Side-chain substitutions in a nanobody against an anti-sigma factor antagonist

The target was an anti-sigma factor antagonist from Thermomonosporaceae, or possibly one domain of it: MTQMAASLEEAPQGRLRIHTEYAASCAVLHVHGEIDVLTADVLRERAASAAAPLARPRLVLDLDGVSFCDSSGLNALITVWKAARSRRGDMVVARPPEVCRRILARTGLDQHIGVSPTVAHALRRIASR

The starting binder was a nanobody (VHH): EVQLLESGGGEVQPGGSLRLSCAASGFTFSSYNMSWYRQAPGKQREWVSVILRVDFALYAESVKGRFTISRDNAKNTLYLQMSSLRAEDTAVYYCAKMARGSIDWNPGSVDYWGQGTLVTVKP

Computed backbone of the complex, before any changes:
């Protein structure tokens, strides 16, 4: 009973694009563009939509396509993570580019939010949680 | 005008506890990350803890498990509960309003500093 679901959502300004797919009862959000004060709400809304049909939302955020992330973007990631955990789920970041990886390390958030080098690794890790 | 007024510093024995407060005014308190920093004599000011506007706290390794940061947005007040204090915690402690958009806790990411409150841990 595998369903191929592809969802393309374009932010009103076109600066953030998210493709959502489901794999192994997890939602994978492929994020492209900039995560800042103007786009953070789109990320939060798409994550909430992807999580809604799941009893225990397990989210993988694939950040390979992210070119910019600031404190508003970090707050959005934390908000999504906390929301998933409040429903006994979790969130793992996969493939953060250098700009995101450095921010996660400098803030110490990588000690709280799971980070994986590949989407496949993230899926295996979050499935065991 | 942004103002940050720290209080609660003082002298304490090793192993003791103190609660620092920071009364904030002149900005929308709930919209910003807020931090504590400290500066010991002869040393650079160092980050201690931040509480994010999404109510999530992060700590420097040296204080993790001993210090708790919190905020009360209704009272525009930032707190630092310090316990299990050690001699190396002796410093002036500063309340800090973090710059919007900052991505690290270096002192250069601070928008406004408080005046500081002295904490002395004595034998």
């Amino acid at each position: 009973m595998t369903q191929m679901a592809a969802s393309l959502e374009e932010a009103p300004q076109g600066r953030l694009r998210i493709h959502t797919e489901y794999a192994a009862s997890c939602a994978v959000l492929h994020v492209h563009g900039e995560i800042d004060v103007l786009t953070a709400d789109v990320l939060r809304e798409r994550a909430a939509s992807a999580a809604a049909p799941l009893a225990r939302p397990r989210l993988v955020l694939d950040l390979d396509g992210v070119s910019f992330c600031d404190s508003s973007g970090l707050n959005a990631l934390i908000t999504v993570w906390k929301a998933a955990r409040s429903r006994r789920g979790d969130m793992v970041v996969a493939r953060p580019p250098e700009v995101c990886r450095r921010i996660l390390a400098r803030t110490g958030l990588d000690q709280h939010i799971g980070v994986s080098p590949t989407v496949a690794h993230a899926l295996r890790r979050i499935a065991s949680r | 005008e942004v103002q940050l007024l720290e209080s609660g510093g003082g002298e304490v024995q090793p192993g003791g506890s103190l609660r620092l407060s920071c009364a904030a005014s002149g900005f929308t308190f709930s919209s910003y990350n807020m931090s504590w920093y400290r500066q010991a004599p002869g040393k650079q000011r160092e980050w201690v803890s931040v509480i994010l506007r999404v109510d999530f706290a992060l700590y420097a390794e040296s204080v993790k498990g001993r210090f708790t940061i919190s905020r009360d947005n209704a009272k525009n007040t930032l707190y630092l509960q310090m316990s299990s204090l050690r001699a190396e915690d002796t410093a002036v402690y500063y309340c800090a309003k973090m710059a919007r958009g900052s991505i690290d806790w270096n002192p250069g990411s601070v928008d406004y500093w408080g005046q500081g409150t002295l904490v002395t841990v004595k034998p």

All structures and binding effects described here were computed, and none was measured. Residues are numbered sequentially along each chain, without an antibody numbering scheme.

The site comprised two helical stretches of the target, S71 to K82 and I103 to H112, with loop residues V37, C69, D70 and G108. In the starting model, the binder's CDR2 loop placed F56 against target I78, W81, L109 and H112, while its CDR3 loop met target D70, I103, R106 and T107. Both chains have an isoleucine numbered 103. Each design was compared with the parent sequence, meaning the best one up to that point.

Design 1. L52F, in CDR2, was predicted to boost binding greatly. The leucine had only grazed target N75 and I78, whereas phenylalanine packed against both, suggesting that it filled a gap over the helix. Binder N33 and R53 also gained hydrogen bonds to target N75, although binder V54 lost contacts with target N75 and K82. This design became the parent sequence.

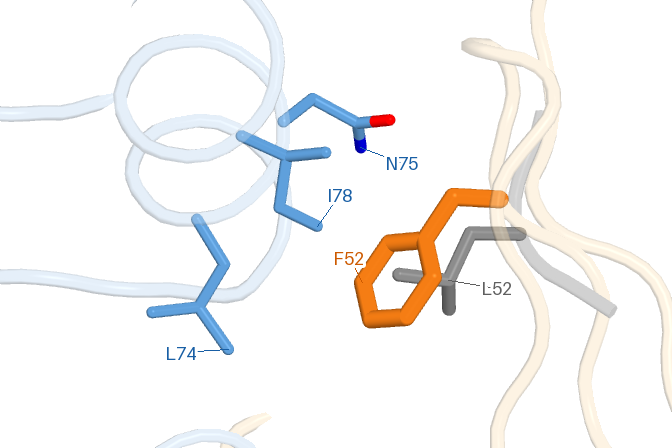
L52F, with the old side chain in gray, the new one in orange, and target L74, N75 and I78 in blue. These views use one predicted model apiece and draw its polar contacts as dashes; the text counts only contacts that most of the models share.

Design 2. With W105P, in CDR3, predicted binding was far weaker. Tryptophan had rested against target T107 and hydrogen-bonded to its backbone, but the variant could not be placed reliably on the target. Proline has neither a broad aromatic surface nor a hydrogen-bond donor, and it restricts the backbone; any of these differences could have contributed.

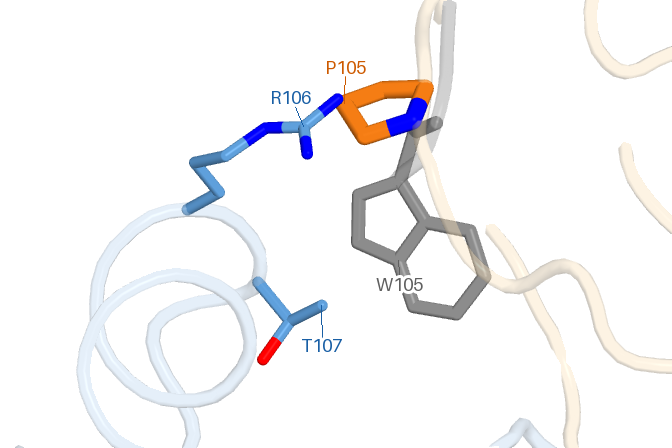
W105P beside target R106 and T107.

Design 3. The CDR2 substitution L58H came out far behind in the prediction. Leucine had lain against target G108 and H112; histidine instead met target T107 and hydrogen-bonded to the backbone of R106 and T107. Meanwhile, binder W105 lost its own bond to that backbone, binder K64 lost its bond to target Q111, and the I103 residues of the two chains parted. The new polar contacts apparently did not repay these losses.

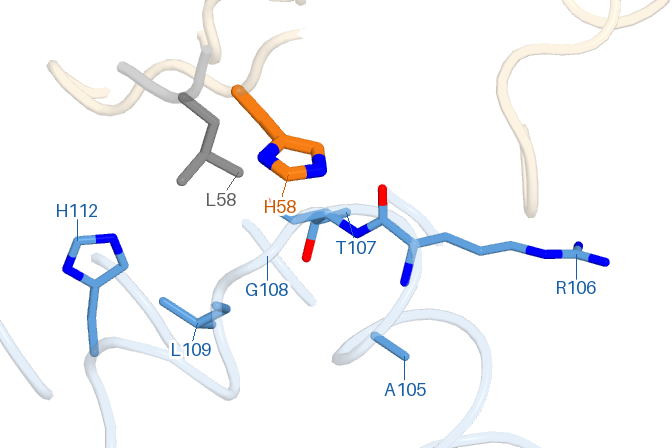
L58H with target A105 through L109 and H112.

Design 4. Combining G101V and D104S in CDR3 gave what was expected to be a weaker binder. Valine, like glycine, only brushed target D70 and S71, adding a glancing contact with target F68. Serine stayed against target R106, as aspartate had. Removing a negative charge beside arginine may have hurt, as may losing glycine's flexibility, but the two effects could not be separated.

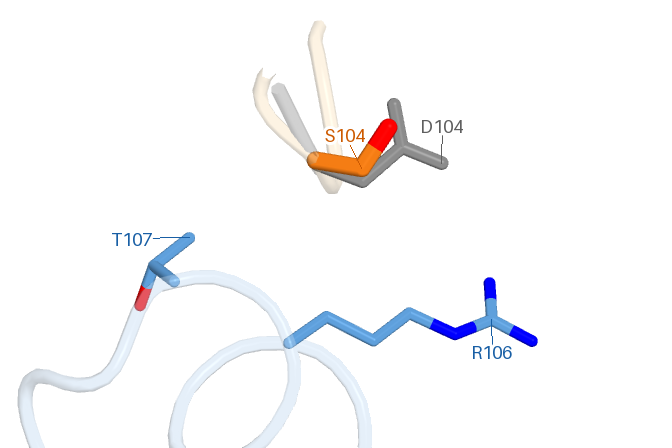
D104S next to target R106 and T107.

Design 5. L58R in CDR2, together with S102L in CDR3, was predicted to be severely damaging. In the parent sequence, L58 had contacted target G108 and H112, and the backbone of S102 had bonded to target S71. The variant yielded no dependable binding geometry. Either a long charged side chain at 58 or added bulk at 102 might have been responsible.

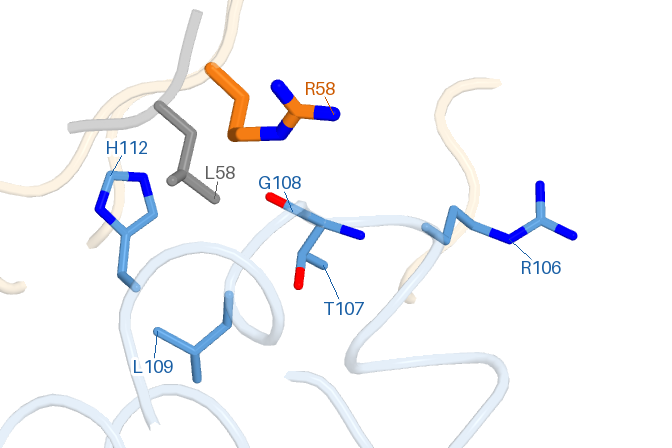
L58R with target R106 through L109 and H112.

Design 6. Predicted binding was stronger with S102A alone. Alanine preserved the main-chain hydrogen bond between this CDR3 position and target S71, so the serine hydroxyl appeared dispensable. No new contact explained the gain, though a methyl group generally costs less than a hydroxyl to remove from water. S102A joined L52F in the parent sequence.

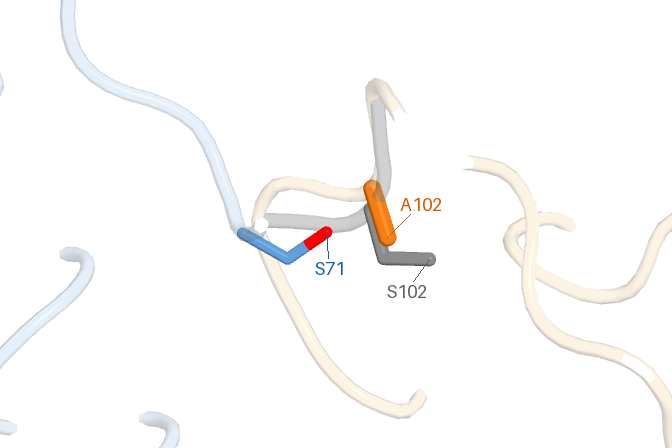
S102A beside target S71.

Design 7. W105Y, in CDR3, was predicted to diminish binding sharply. Tyrosine reproduced both the packing against target T107 and the hydrogen bond to its backbone, while binder R100 lost a main-chain bond with target S72. These contacts hardly explained so large a penalty; the greater surface of tryptophan may have mattered.

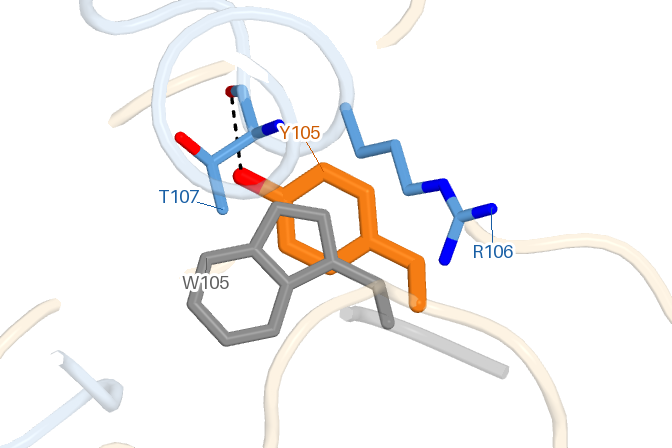
W105Y with target R106 and T107.

Design 8. The design carrying R100W, in CDR3, came out behind in the prediction. Like arginine, tryptophan lay against target V37 and used its backbone to bond with target S71 and S72, but the link to the main chain of S72 disappeared. The bulky, rigid ring may have shifted the loop.

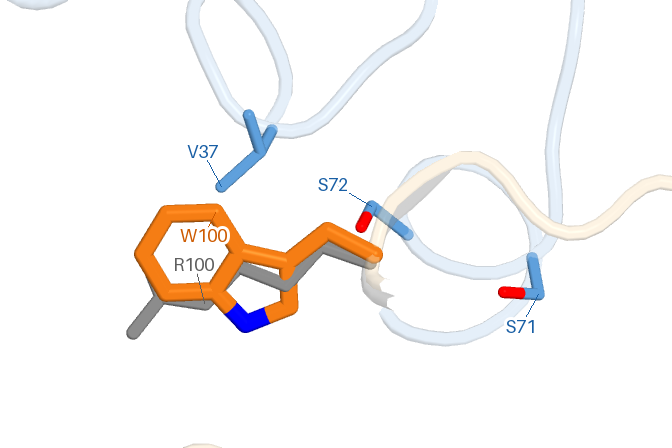
R100W among target V37, S71 and S72.

Design 9. R100H, at the same position, was predicted to be tolerated, with binding about unchanged. Histidine retained arginine's contacts, including the main-chain bond with target S72. Backbone placement therefore seemed more important here than a long, positively charged side chain. The parent sequence kept R100.

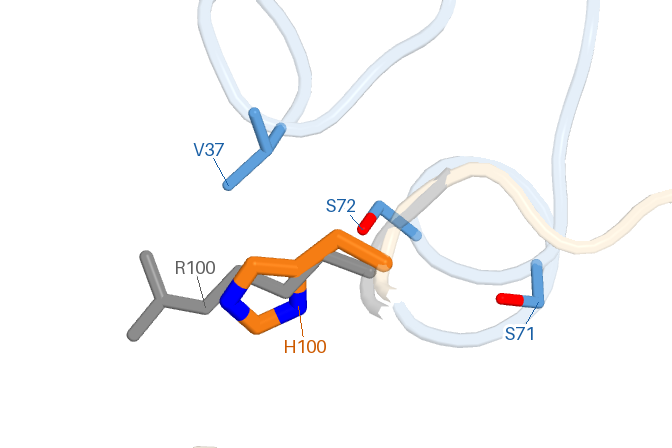
R100H among target V37, S71 and S72.

Design 10. L58V, in CDR2, left predicted binding about the same. Leucine had reached target T107, G108 and H112, whereas the shorter valine met only G108, and binder W105 gained a contact with target S71. A smaller aliphatic residue apparently fitted without disrupting its neighbors, but it offered no advantage and was not carried forward.

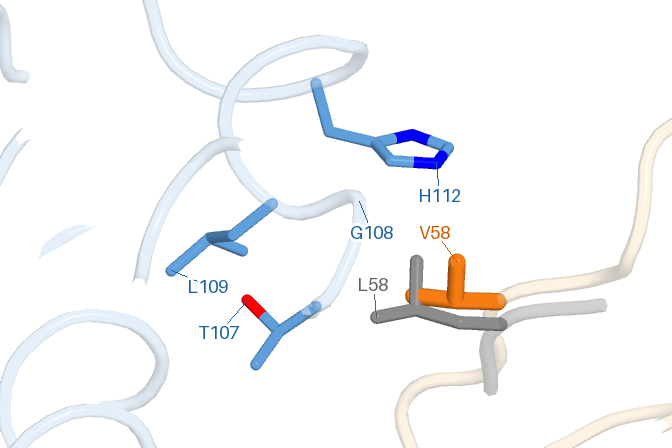
L58V facing target T107, G108, L109 and H112.

Design 11. Pairing N33T in CDR1 with G101A in CDR3 made predicted binding much weaker. Threonine kept the hydrogen bond to target N75, and alanine skimmed target D70 but no longer S71. Elsewhere, binder L58, K64 and A99 lost contacts with target G108, Q111 and S71, respectively, and binder R53 approached the like-charged target R44. The scattered changes suggested a shift across the interface, which could not be assigned to either substitution alone.

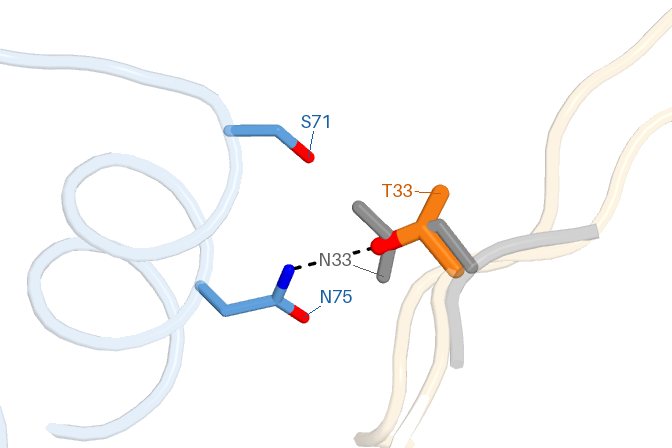
N33T near target S71 and N75.

Design 12. R53S in CDR2 and A99N in CDR3 were together predicted to be advantageous. Serine kept the backbone hydrogen bond to target N75 and replaced arginine's packing there with a side-chain hydrogen bond. Asparagine bonded through its backbone to target S71, just as alanine had. A small hydroxyl plausibly suited the amide of N75, although neither substitution was tested separately. Both entered the parent sequence.

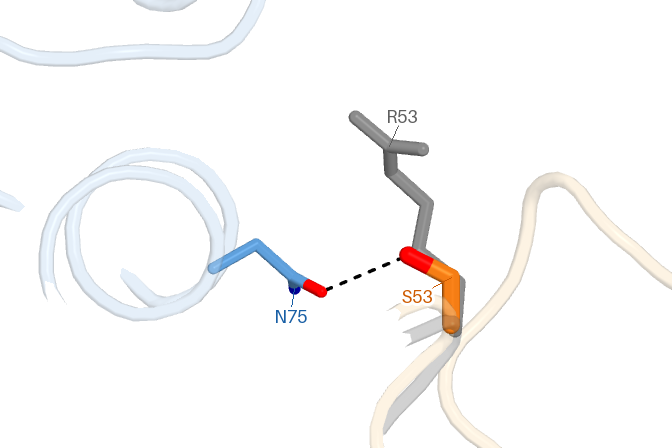
R53S beside target N75.

Design 13. The CDR3 variant I103G was expected to be a far weaker binder. The binder's isoleucine had packed against target D70 and I103, while glycine made only faint contact with target I103, R106 and T107. In CDR2, F52 lost target L74, and V54 lost its backbone bond to target K82. Removing the side chain probably both emptied a packing site and loosened the loop.

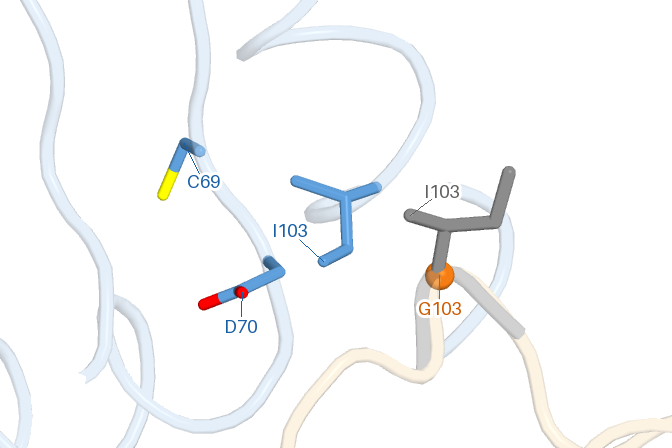
Binder I103G with target C69, D70 and I103.

Design 14. L58F, in CDR2, was predicted to diminish binding. Phenylalanine retained leucine's contacts with target T107, G108 and L109, but not H112. Binder F56 also lost target L109, and binder N99 and W105 lost their hydrogen bonds to target S71 and T107, respectively. Although hydrophobic, the ring seemed too large for a surface shared with binder F56 and W105.

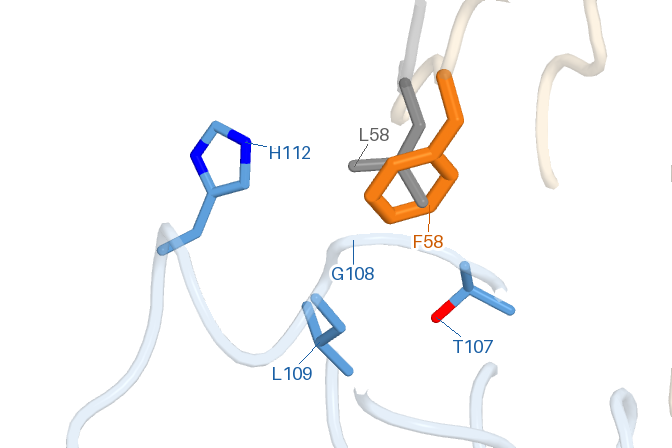
L58F facing target T107, G108, L109 and H112.

Design 15. F52M, in CDR2, came out about level with the parent sequence in the prediction. Methionine held target N75 and I78 but gave up L74. Binder V54 and W105 gained contacts with target N75 and S71, respectively, while binder L58 lost target H112. Set beside the original leucine, this suggested that reach mattered more than aromaticity. F52 was retained.

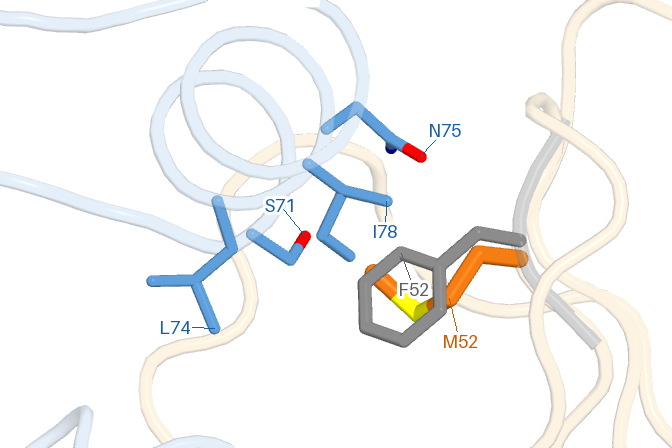
F52M with target S71, L74, N75 and I78.

Design 16. With F52R in CDR2 and W105Y in CDR3, the design fell far behind in the prediction. The original rings had covered target L74, N75, I78 and T107, but no trustworthy arrangement emerged for the variant. A charge would probably sit poorly against L74 and I78. However, W105Y alone had already been predicted to be very damaging, so arginine's share remained unknown.

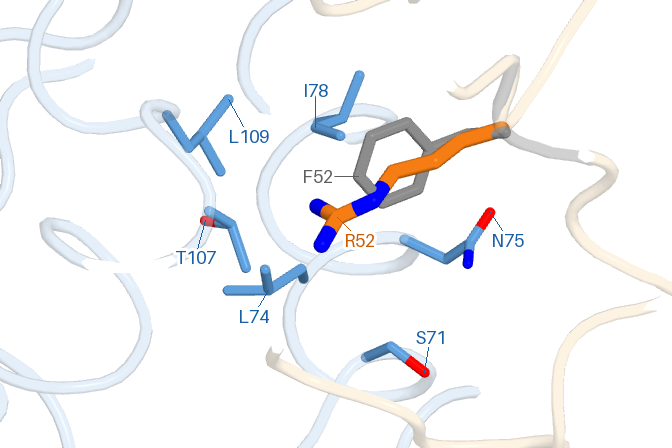
F52R, with the variant superimposed on the parent's pose, near target S71, L74, N75, I78, T107 and L109.

Design 17. W105Y alone, now in the parent sequence containing S53 and N99, again gave much weaker predicted binding. Tyrosine once more kept the contacts with target T107. This time the losses lay in CDR2, where F52 left target L74 and N75, and S53 lost its backbone bond to N75. A large penalty in both backgrounds suggested that tryptophan's size and shape helped seat the whole binder.

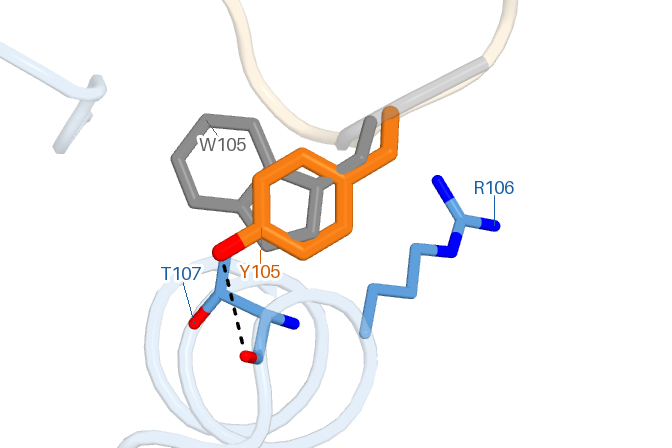
W105Y beside target R106 and T107.

The best sequence overall was design 12, which carried L52F, R53S, A99N and S102A and came out far ahead of the start in the prediction, with a confidently modelled interface: EVQLLESGGGEVQPGGSLRLSCAASGFTFSSYNMSWYRQAPGKQREWVSVIFSVDFALYAESVKGRFTISRDNAKNTLYLQMSSLRAEDTAVYYCAKMNRGAIDWNPGSVDYWGQGTLVTVKP

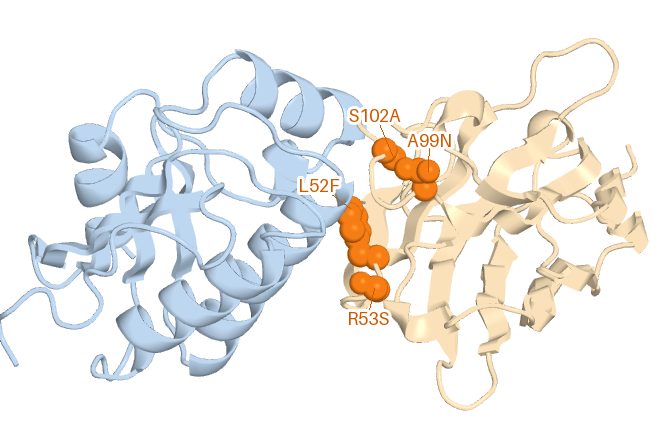
The final complex, with the target in pale blue, the binder in pale orange, and side chains that differ from the start as orange spheres.

In CDR2, the predictions favored a nonpolar side chain at 52 long enough to pack against target N75 and I78, either phenylalanine or methionine. Position 58 suited a modest aliphatic residue, leucine or valine, and disfavored histidine and phenylalanine. Target N75 took hydrogen bonds from binder N33 and S53, the latter favored in combination with N99. Binder V54, D55 and F56 covered target I78, W81, K82 and their neighbors, but were never varied.

In CDR3, the predictions favored tryptophan at 105 against target T107, isoleucine at 103 against target D70 and I103, and alanine at 102. Binder residues 99, 100 and 102 held target S71 and S72 through their backbones, with arginine or histidine acceptable at 100. The substitutions to avoid were proline or tyrosine at 105, glycine at 103 and tryptophan at 100. Arginine at 52 or 58, leucine at 102, and replacements of binder N33, G101 or D104 appeared only in unfavorable pairs, so the case against each was less certain. Overall, the models favored closely fitted nonpolar side chains around an undisturbed network of backbone hydrogen bonds.